Nanobody design against a DUF448 domain-containing protein

The starting design was a nanobody (VHH) of 126 residues, modelled on a DUF448 domain-containing protein from Heimdallarchaeum, of which the target sequence may be a single domain. All structures and binding effects described here were computed, and none was measured.

Target: MKPPICVICGKRFSPGTGDIIYFKETEEVKEWNKKMEREGRVGHPINAEWFCNEHLEQASKLRDLPIQEAMAKLKLIYSSKEN

Starting design: EVQLVESGGGLVQPGGSLRLSCAASGRTFSIFAEAWFRQAPGQEREFVAGIRLLGPRRLYADSVRGRFTNSRDNSKNTLYLQMNSLRAEDTAVYYCAASTDYRRLEFTGEEDYDYWGQGTLVTVSS

Backbone model:
């Protein structure tokens, strides 16, 4: 099994240096996750993503939001600042 | 709804420089990646340069690495492509594209992009 990859920075991390966060389950998410289970599909639910320890704290604060809203807020926090 | 408008194309001599701009408007909060693609006559559209907005990551096609620089002004929702040391083979219509998928760490395929501009022509000729 390959190490998980942080959705923010794209770095692989070992167990204990990150975690998965489950964001708010909307009705759309519940229906999708049930479909995945019925079909025996491998993977995490569409309302969940992996975060390394560097990014985990901010993501954890947003777990009560639907994942799309949480990711938009994380974009503002971790947005690219360029030349 | 997201709208993308490219500008900055034109005629330039080999070895010259151009800067392309792509202004985004509308529901820009939903964008998580932006890229430049180009299409020369008789060729498939190809990835040129891209930037991921969630945890910054920039990617370049090998043919442009070291010559082109992608950048973004987040306050203006505007993506730039600085093209230096231009060559005849850089002649193409350049397209700006945007993706709403935050999960993609590799975002070089056309299928990864939901919104496209109309294109701006760059001609590199004597």
């Amino acid at each position: 099994m390959k190490p998980p990859i942080c959705v923010i920075c794209g770095k692989r991390f070992s167990p204990g240096t990150g975690d998965i966060i489950y964001f708010k389950e909307t009705e759309e998410v519940k229906e999708w996750n049930k479909k995945m289970e019925r079909e025996g599909r491998v993977g995490h639910p569409i309302n969940a993503e992996w975060f390394c320890n560097e990014h985990l704290e901010q993501a954890s604060k947003l777990r009560d939001l639907p994942i799309q809203e949480a990711m938009a807020k994380l974009k503002l926090i971790y947005s690219s600042k360029e030349n | 709804e997201v709208q993308l408008v490219e500008s900055g194309g034109g005629l330039v001599q080999p070895g010259g420089s151009l800067r392309l701009s792509c202004a985004a408007s509308g529901r820009t909060f939903s964008i998580f990646a932006e890229a430049w693609f180009r299409q020369a006559p008789g060729q498939e559209r190809e990835f040129v340069a891209g930037i991921r907005l969630l945890g910054p990551r920039r990617l370049y096609a090998d043919s442009v690495r070291g010559r082109f620089t992608n950048s973004r002004d987040n306050s203006k929702n505007t993506l730039y492509l600085q093209m230096n040391s231009l060559r005849a083979e850089d002649t193409a219509v350049y397209y700006c594209a945007a993706s709403t998928d935050y999960r993609r760490l590799e975002f070089t395929g056309e299928e990864d992009y939901d919104y496209w501009g109309q294109g701006t022509l760059v001609t590199v000729s004597s």

Residues are numbered sequentially along each chain, without an antibody numbering scheme. All three binder loops met the target. CDR1 lay along a helix, with the backbones of T28, F29 and I31 hydrogen bonding to target K75, and F32 resting on target M71, A72 and K75. CDR2 spanned that helix, the loop around target I8 and the C-terminal tail, where binder R58 formed a salt bridge with target E82. CDR3 set Y102 and R103 beside target E49, a strand residue, and L105 against target G10. Each round was built on the running best, initially this design, and compared with it.

Round 1. R52S replaced a CDR2 arginine that hydrogen bonded to the backbone of target V7 and I8. The change was predicted to weaken binding. Serine made no lasting contact, while binder R57 settled against target C9 and binder L105 moved from target G10 to I5. Arginine can deliver hydrogen bond donors to distant backbone carbonyls, and serine was probably too short to do so.

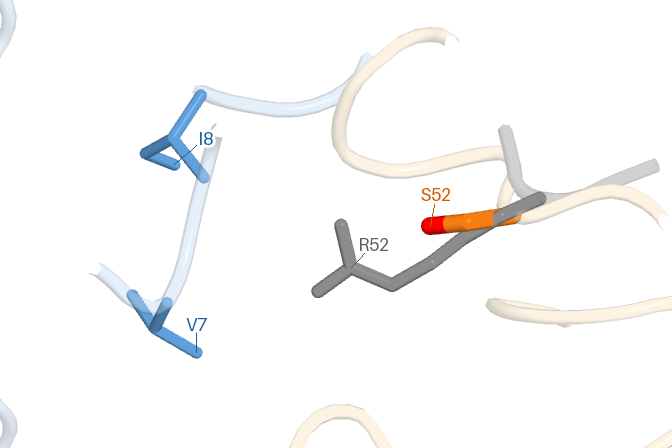
R52S with target V7 and I8; in the close-ups the old side chain is gray, the new one orange and the target's residues blue. In every panel, a dashed line is a polar contact in that particular model; the description keeps to bonds found in a majority of the models.

Round 2. In CDR3, R103 lay against target E49, formed a salt bridge with it and hydrogen bonded to the backbone of target I46. With R103L, the design was expected to be a weaker binder. Leucine leaned on target I46 and I67, and the pose shifted. New hydrogen bonds appeared, including one from binder Y102 to target E49, but binder R52 lost its backbone partners. A purely nonpolar side chain likely made a poor neighbour for the glutamate.

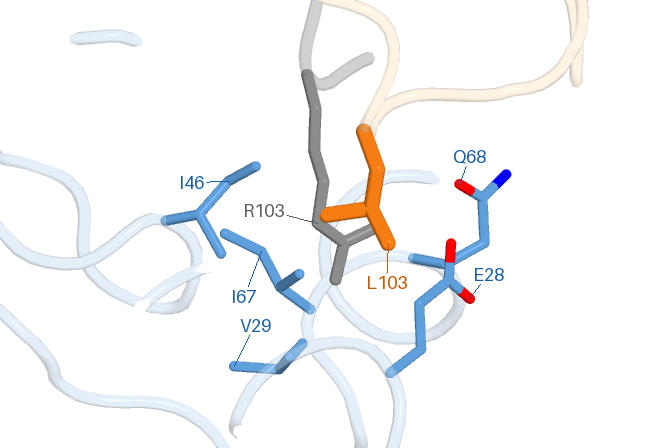
R103L, with the old binder laid onto the new pose, and target E28, V29, I46, I67 and Q68.

Round 3. T28E altered a CDR1 residue whose backbone hydrogen bonded to target K75. Predicted binding was essentially unchanged, and the replacement was not kept. The glutamate only grazed K75, so its charge apparently found no useful pairing with the lysine.

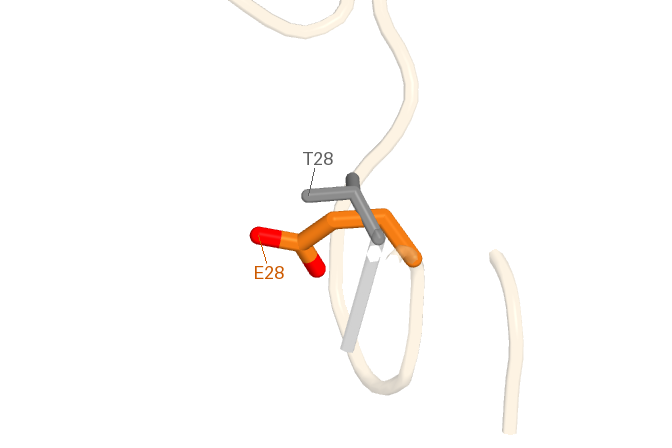
T28E, with no target residue close enough to be drawn.

Round 4. Y102D exchanged the CDR3 tyrosine that rested on target E49, I67 and M71 for aspartate. The variant ranked far worse. It could not be placed reliably on the target, so its contacts were unknown. Plausibly, it suffered both from losing a broad ring over two hydrophobic residues and from bringing a negative charge close to E49.

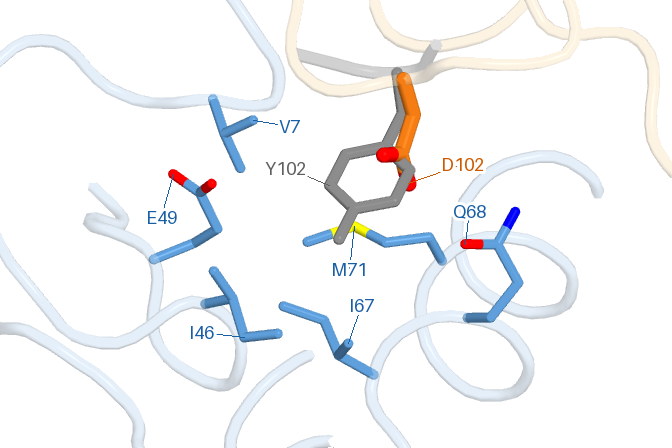
Y102D, laid onto the earlier design's pose, with target V7, I46, E49, I67, Q68 and M71.

Round 5. Binder I31, in CDR1, reached target K75 through a backbone hydrogen bond. I31E was predicted to diminish binding sharply, and no trustworthy pose emerged. Since glutamate has the same backbone groups, the original contact did not explain the loss. The loop may have needed a nonpolar side chain here to hold its shape.

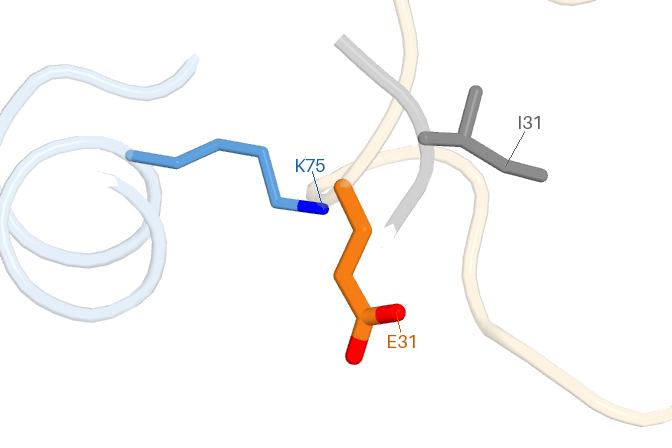
I31E, laid onto the earlier design's pose, with target K75.

Round 6. L53S shortened a CDR2 leucine that lay against target K75. This design ranked worse, although serine still touched the lysine. The stem of a lysine is hydrocarbon, and a small polar residue probably covered it less well.

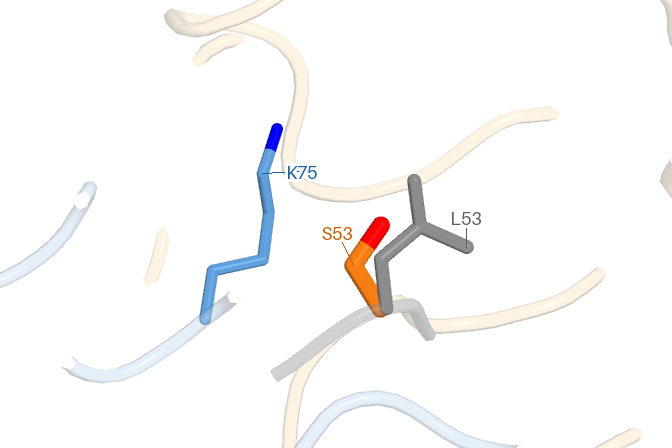
L53S with target K75.

Round 7. P56I replaced the CDR2 proline that sat against S80 in the target's tail. It made little difference to predicted binding and was set aside. Isoleucine touched both S79 and S80, but small polar serines presumably offered little reward for added hydrophobic bulk.

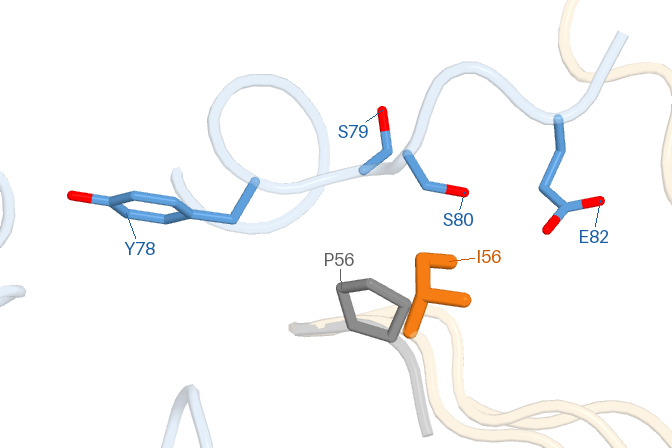
P56I with target Y78, S79, S80 and E82.

Round 8. I31V returned to the CDR1 isoleucine whose backbone bonded to target K75. The variant ranked about level with the running best and was not adopted. Valine preserved the hydrogen bond. Set beside I31E, this suggested that a branched, nonpolar character mattered more than exact size.

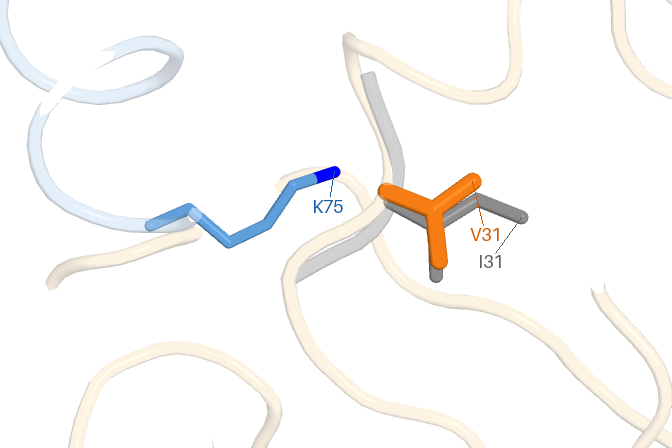
I31V with target K75.

Round 9. G55L added a side chain in CDR2, where glycine shared a backbone hydrogen bond with target Y78. Binding was predicted to stay much the same, and the starting design remained the running best. Leucine gave up that bond and lay against target I8 and C9. Binder L54 also reached target M71, while binder R103 lost its bond to target I46. The gains and losses may have cancelled.

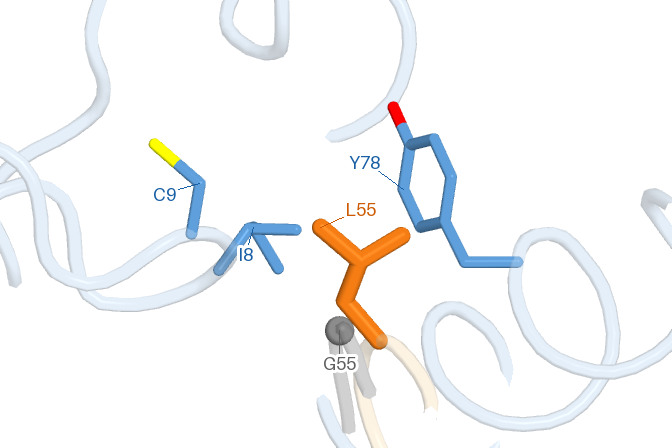
G55L with target I8, C9 and Y78.

Round 10. F29D/L53I/G55N/Y102W touched all three loops. Binder F29 had bonded through its backbone to target K75, L53 had rested on that lysine, G55 had bonded to the backbone of target Y78, and Y102 had covered target E49, I67 and M71. Together the replacements were predicted to strengthen binding, and this became the running best. D29 and I53 kept their predecessors' contacts, and N55 retained the Y78 bond while reaching target I8 and C9. W102 spread over target V7, I67, Q68 and M71 and hydrogen bonded to E49. Binder F32 lost target A72, and binder R103 lost its bond to target I46. The larger ring and its NH donor were a plausible benefit, but this round could not credit any single replacement.

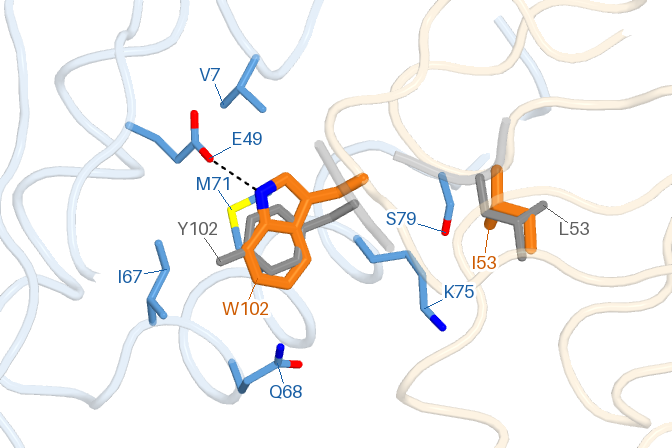
Y102W and L53I with target V7, E49, I67, Q68, M71, K75 and S79.

Round 11. N55G/R58T/W102Y/E110D changed CDR2 and CDR3. N55 and W102 held the contacts just described, R58 formed its salt bridge with target E82, and E110 had no persistent partner. The combination was expected to be a weaker binder. G55 kept only the Y78 bond, T58 merely brushed target N83, Y102 resumed its earlier contacts, and D110 stayed clear of the target. New contacts from binder P56 and N74 to the tail evidently did not compensate. The lost salt bridge, smaller ring and missing asparagine could each have contributed.

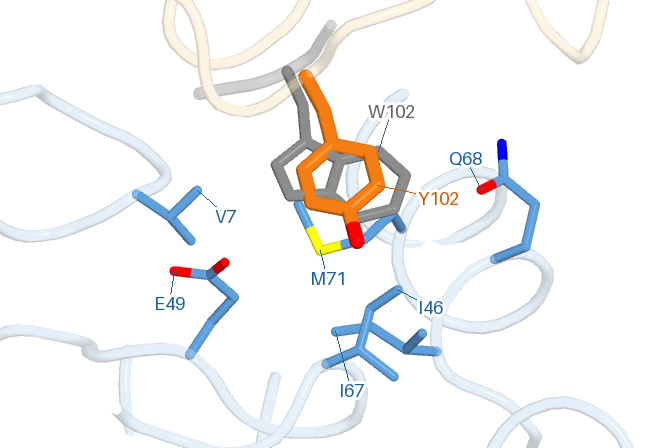
W102Y with target V7, I46, E49, I67, Q68 and M71.

Round 12. R103N replaced the CDR3 arginine that still lay against target E49 in a salt bridge. It was predicted to boost binding and was carried forward. Asparagine hydrogen bonded to E49. At the tail, binder R58 and N74 bonded to the backbone of target N83 and S80, respectively, although binder D73 came near the like-charged target E82. Binder R52 lost its backbone bonds, and binder N55 left target I8. Given R103L, the position seemed to need a polar partner for E49 rather than a charge, and a compact one may have fitted better beside W102.

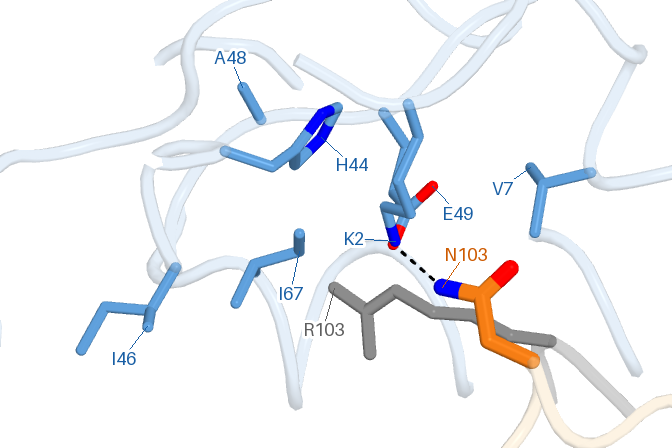
R103N with target K2, V7, H44, I46, A48, E49 and I67.

Round 13. By now binder P56 rested on target N83. The P56G variant ranked better and became the running best. Glycine itself hardly reached N83, but binder R52 regained its bonds to target V7 and I8, and binder W102 gained packing against target E49. Glycine permits backbone angles unavailable to proline or isoleucine, which may have let CDR2 settle more favorably.

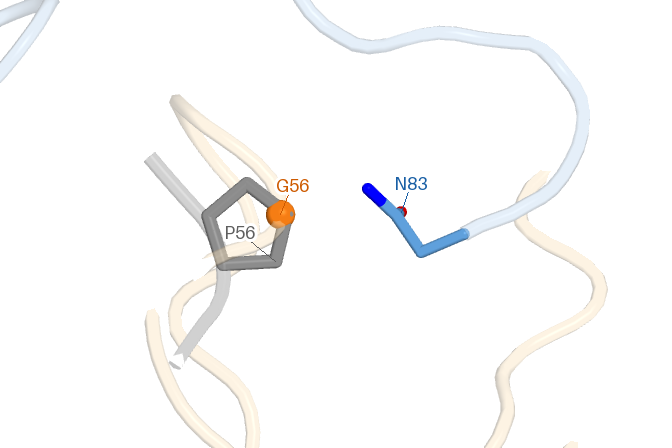
P56G with target N83.

Round 14. I51L swapped a CDR2 residue lying against target N83 for its isomer. No clear change in binding was predicted, so isoleucine stayed. Leucine made the same contact, suggesting that branching mattered little here.

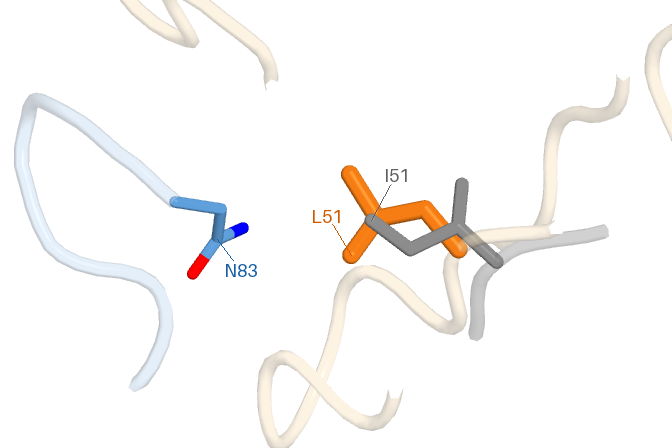
I51L with target N83.

Round 15. D29F restored the original CDR1 phenylalanine in place of an aspartate whose backbone bonded to target K75. The reversal was predicted to weaken binding greatly. Phenylalanine kept the bond and added contact with target A72, yet binder N55 lost its packing on target C9, and binder N103 lost a hydrogen bond it had acquired to target K2. This isolated the value of D29 in this design, though the local contacts did not explain it. Attraction to the nearby lysine or an effect on loop shape was possible.

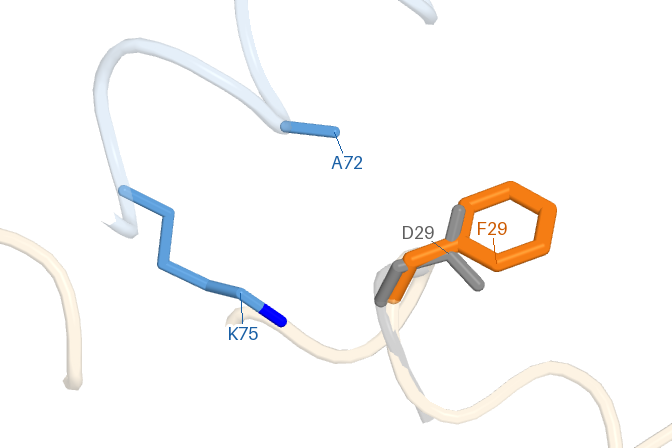
D29F with target A72 and K75.

Round 16. W102F replaced the CDR3 tryptophan that covered target V7, E49, I67, Q68 and M71 and hydrogen bonded to E49. The result was expected to be a much weaker binder. Phenylalanine touched the same residues but could not donate the hydrogen bond, and binder N103 again lost target K2. An aromatic ring alone seemed insufficient, with tryptophan's NH and greater area the likely differences.

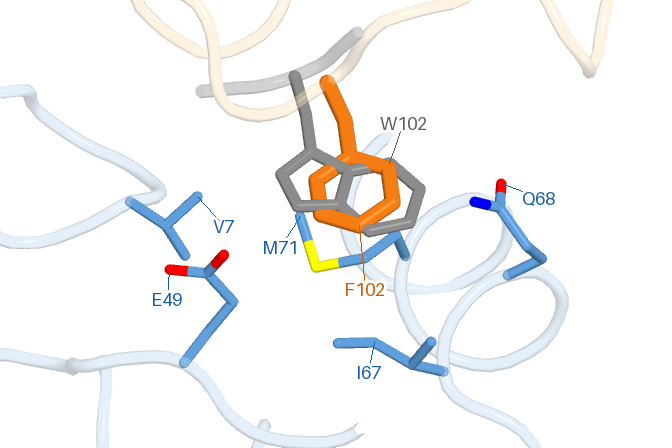
W102F with target V7, E49, I67, Q68 and M71.

The overall best was the design from round 13, carrying F29D/L53I/G55N/P56G/Y102W/R103N. It ranked far better than the start, and its interface was predicted with confidence.

Final design: EVQLVESGGGLVQPGGSLRLSCAASGRTDSIFAEAWFRQAPGQEREFVAGIRILNGRRLYADSVRGRFTNSRDNSKNTLYLQMNSLRAEDTAVYYCAASTDWNRLEFTGEEDYDYWGQGTLVTVSS

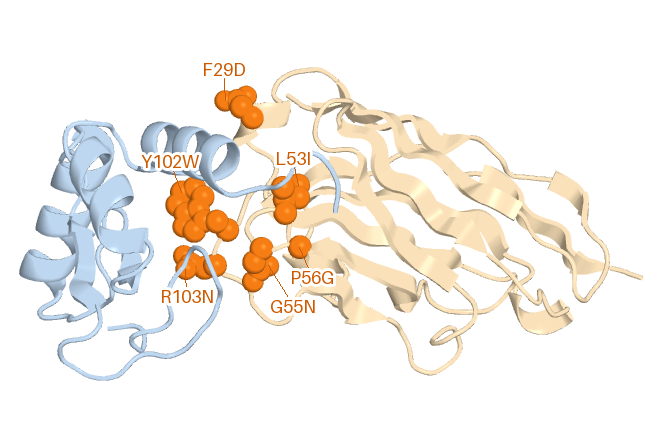
The whole final complex, with the target pale blue, the binder pale orange and the side chains that differ from the start as orange spheres.

For this target, the predictions favored tryptophan at binder position 102, covering the hydrophobic patch of target V7, I67 and M71 while hydrogen bonding to E49. Beside it, they favored a compact polar asparagine at 103, bridging target E49 and K2. Target K75 was the other anchor, held by the CDR1 backbone and flanked by the nonpolar binder residues F32, I53 and L54. There the preferences were aspartate at 29 and isoleucine or valine at 31. In CDR2, they were arginine at 52, long enough to reach the backbone of target V7 and I8, and glycine at 56. Binder N55 bonded to target C9, and framework R72 and N74 held the tail, though none was tested alone. The predictions argued against aspartate or phenylalanine at 102, leucine at 103, glutamate at 31, phenylalanine at 29 and serine at 52 or 53, and they showed no gain from added hydrophobic bulk at 55 or 56.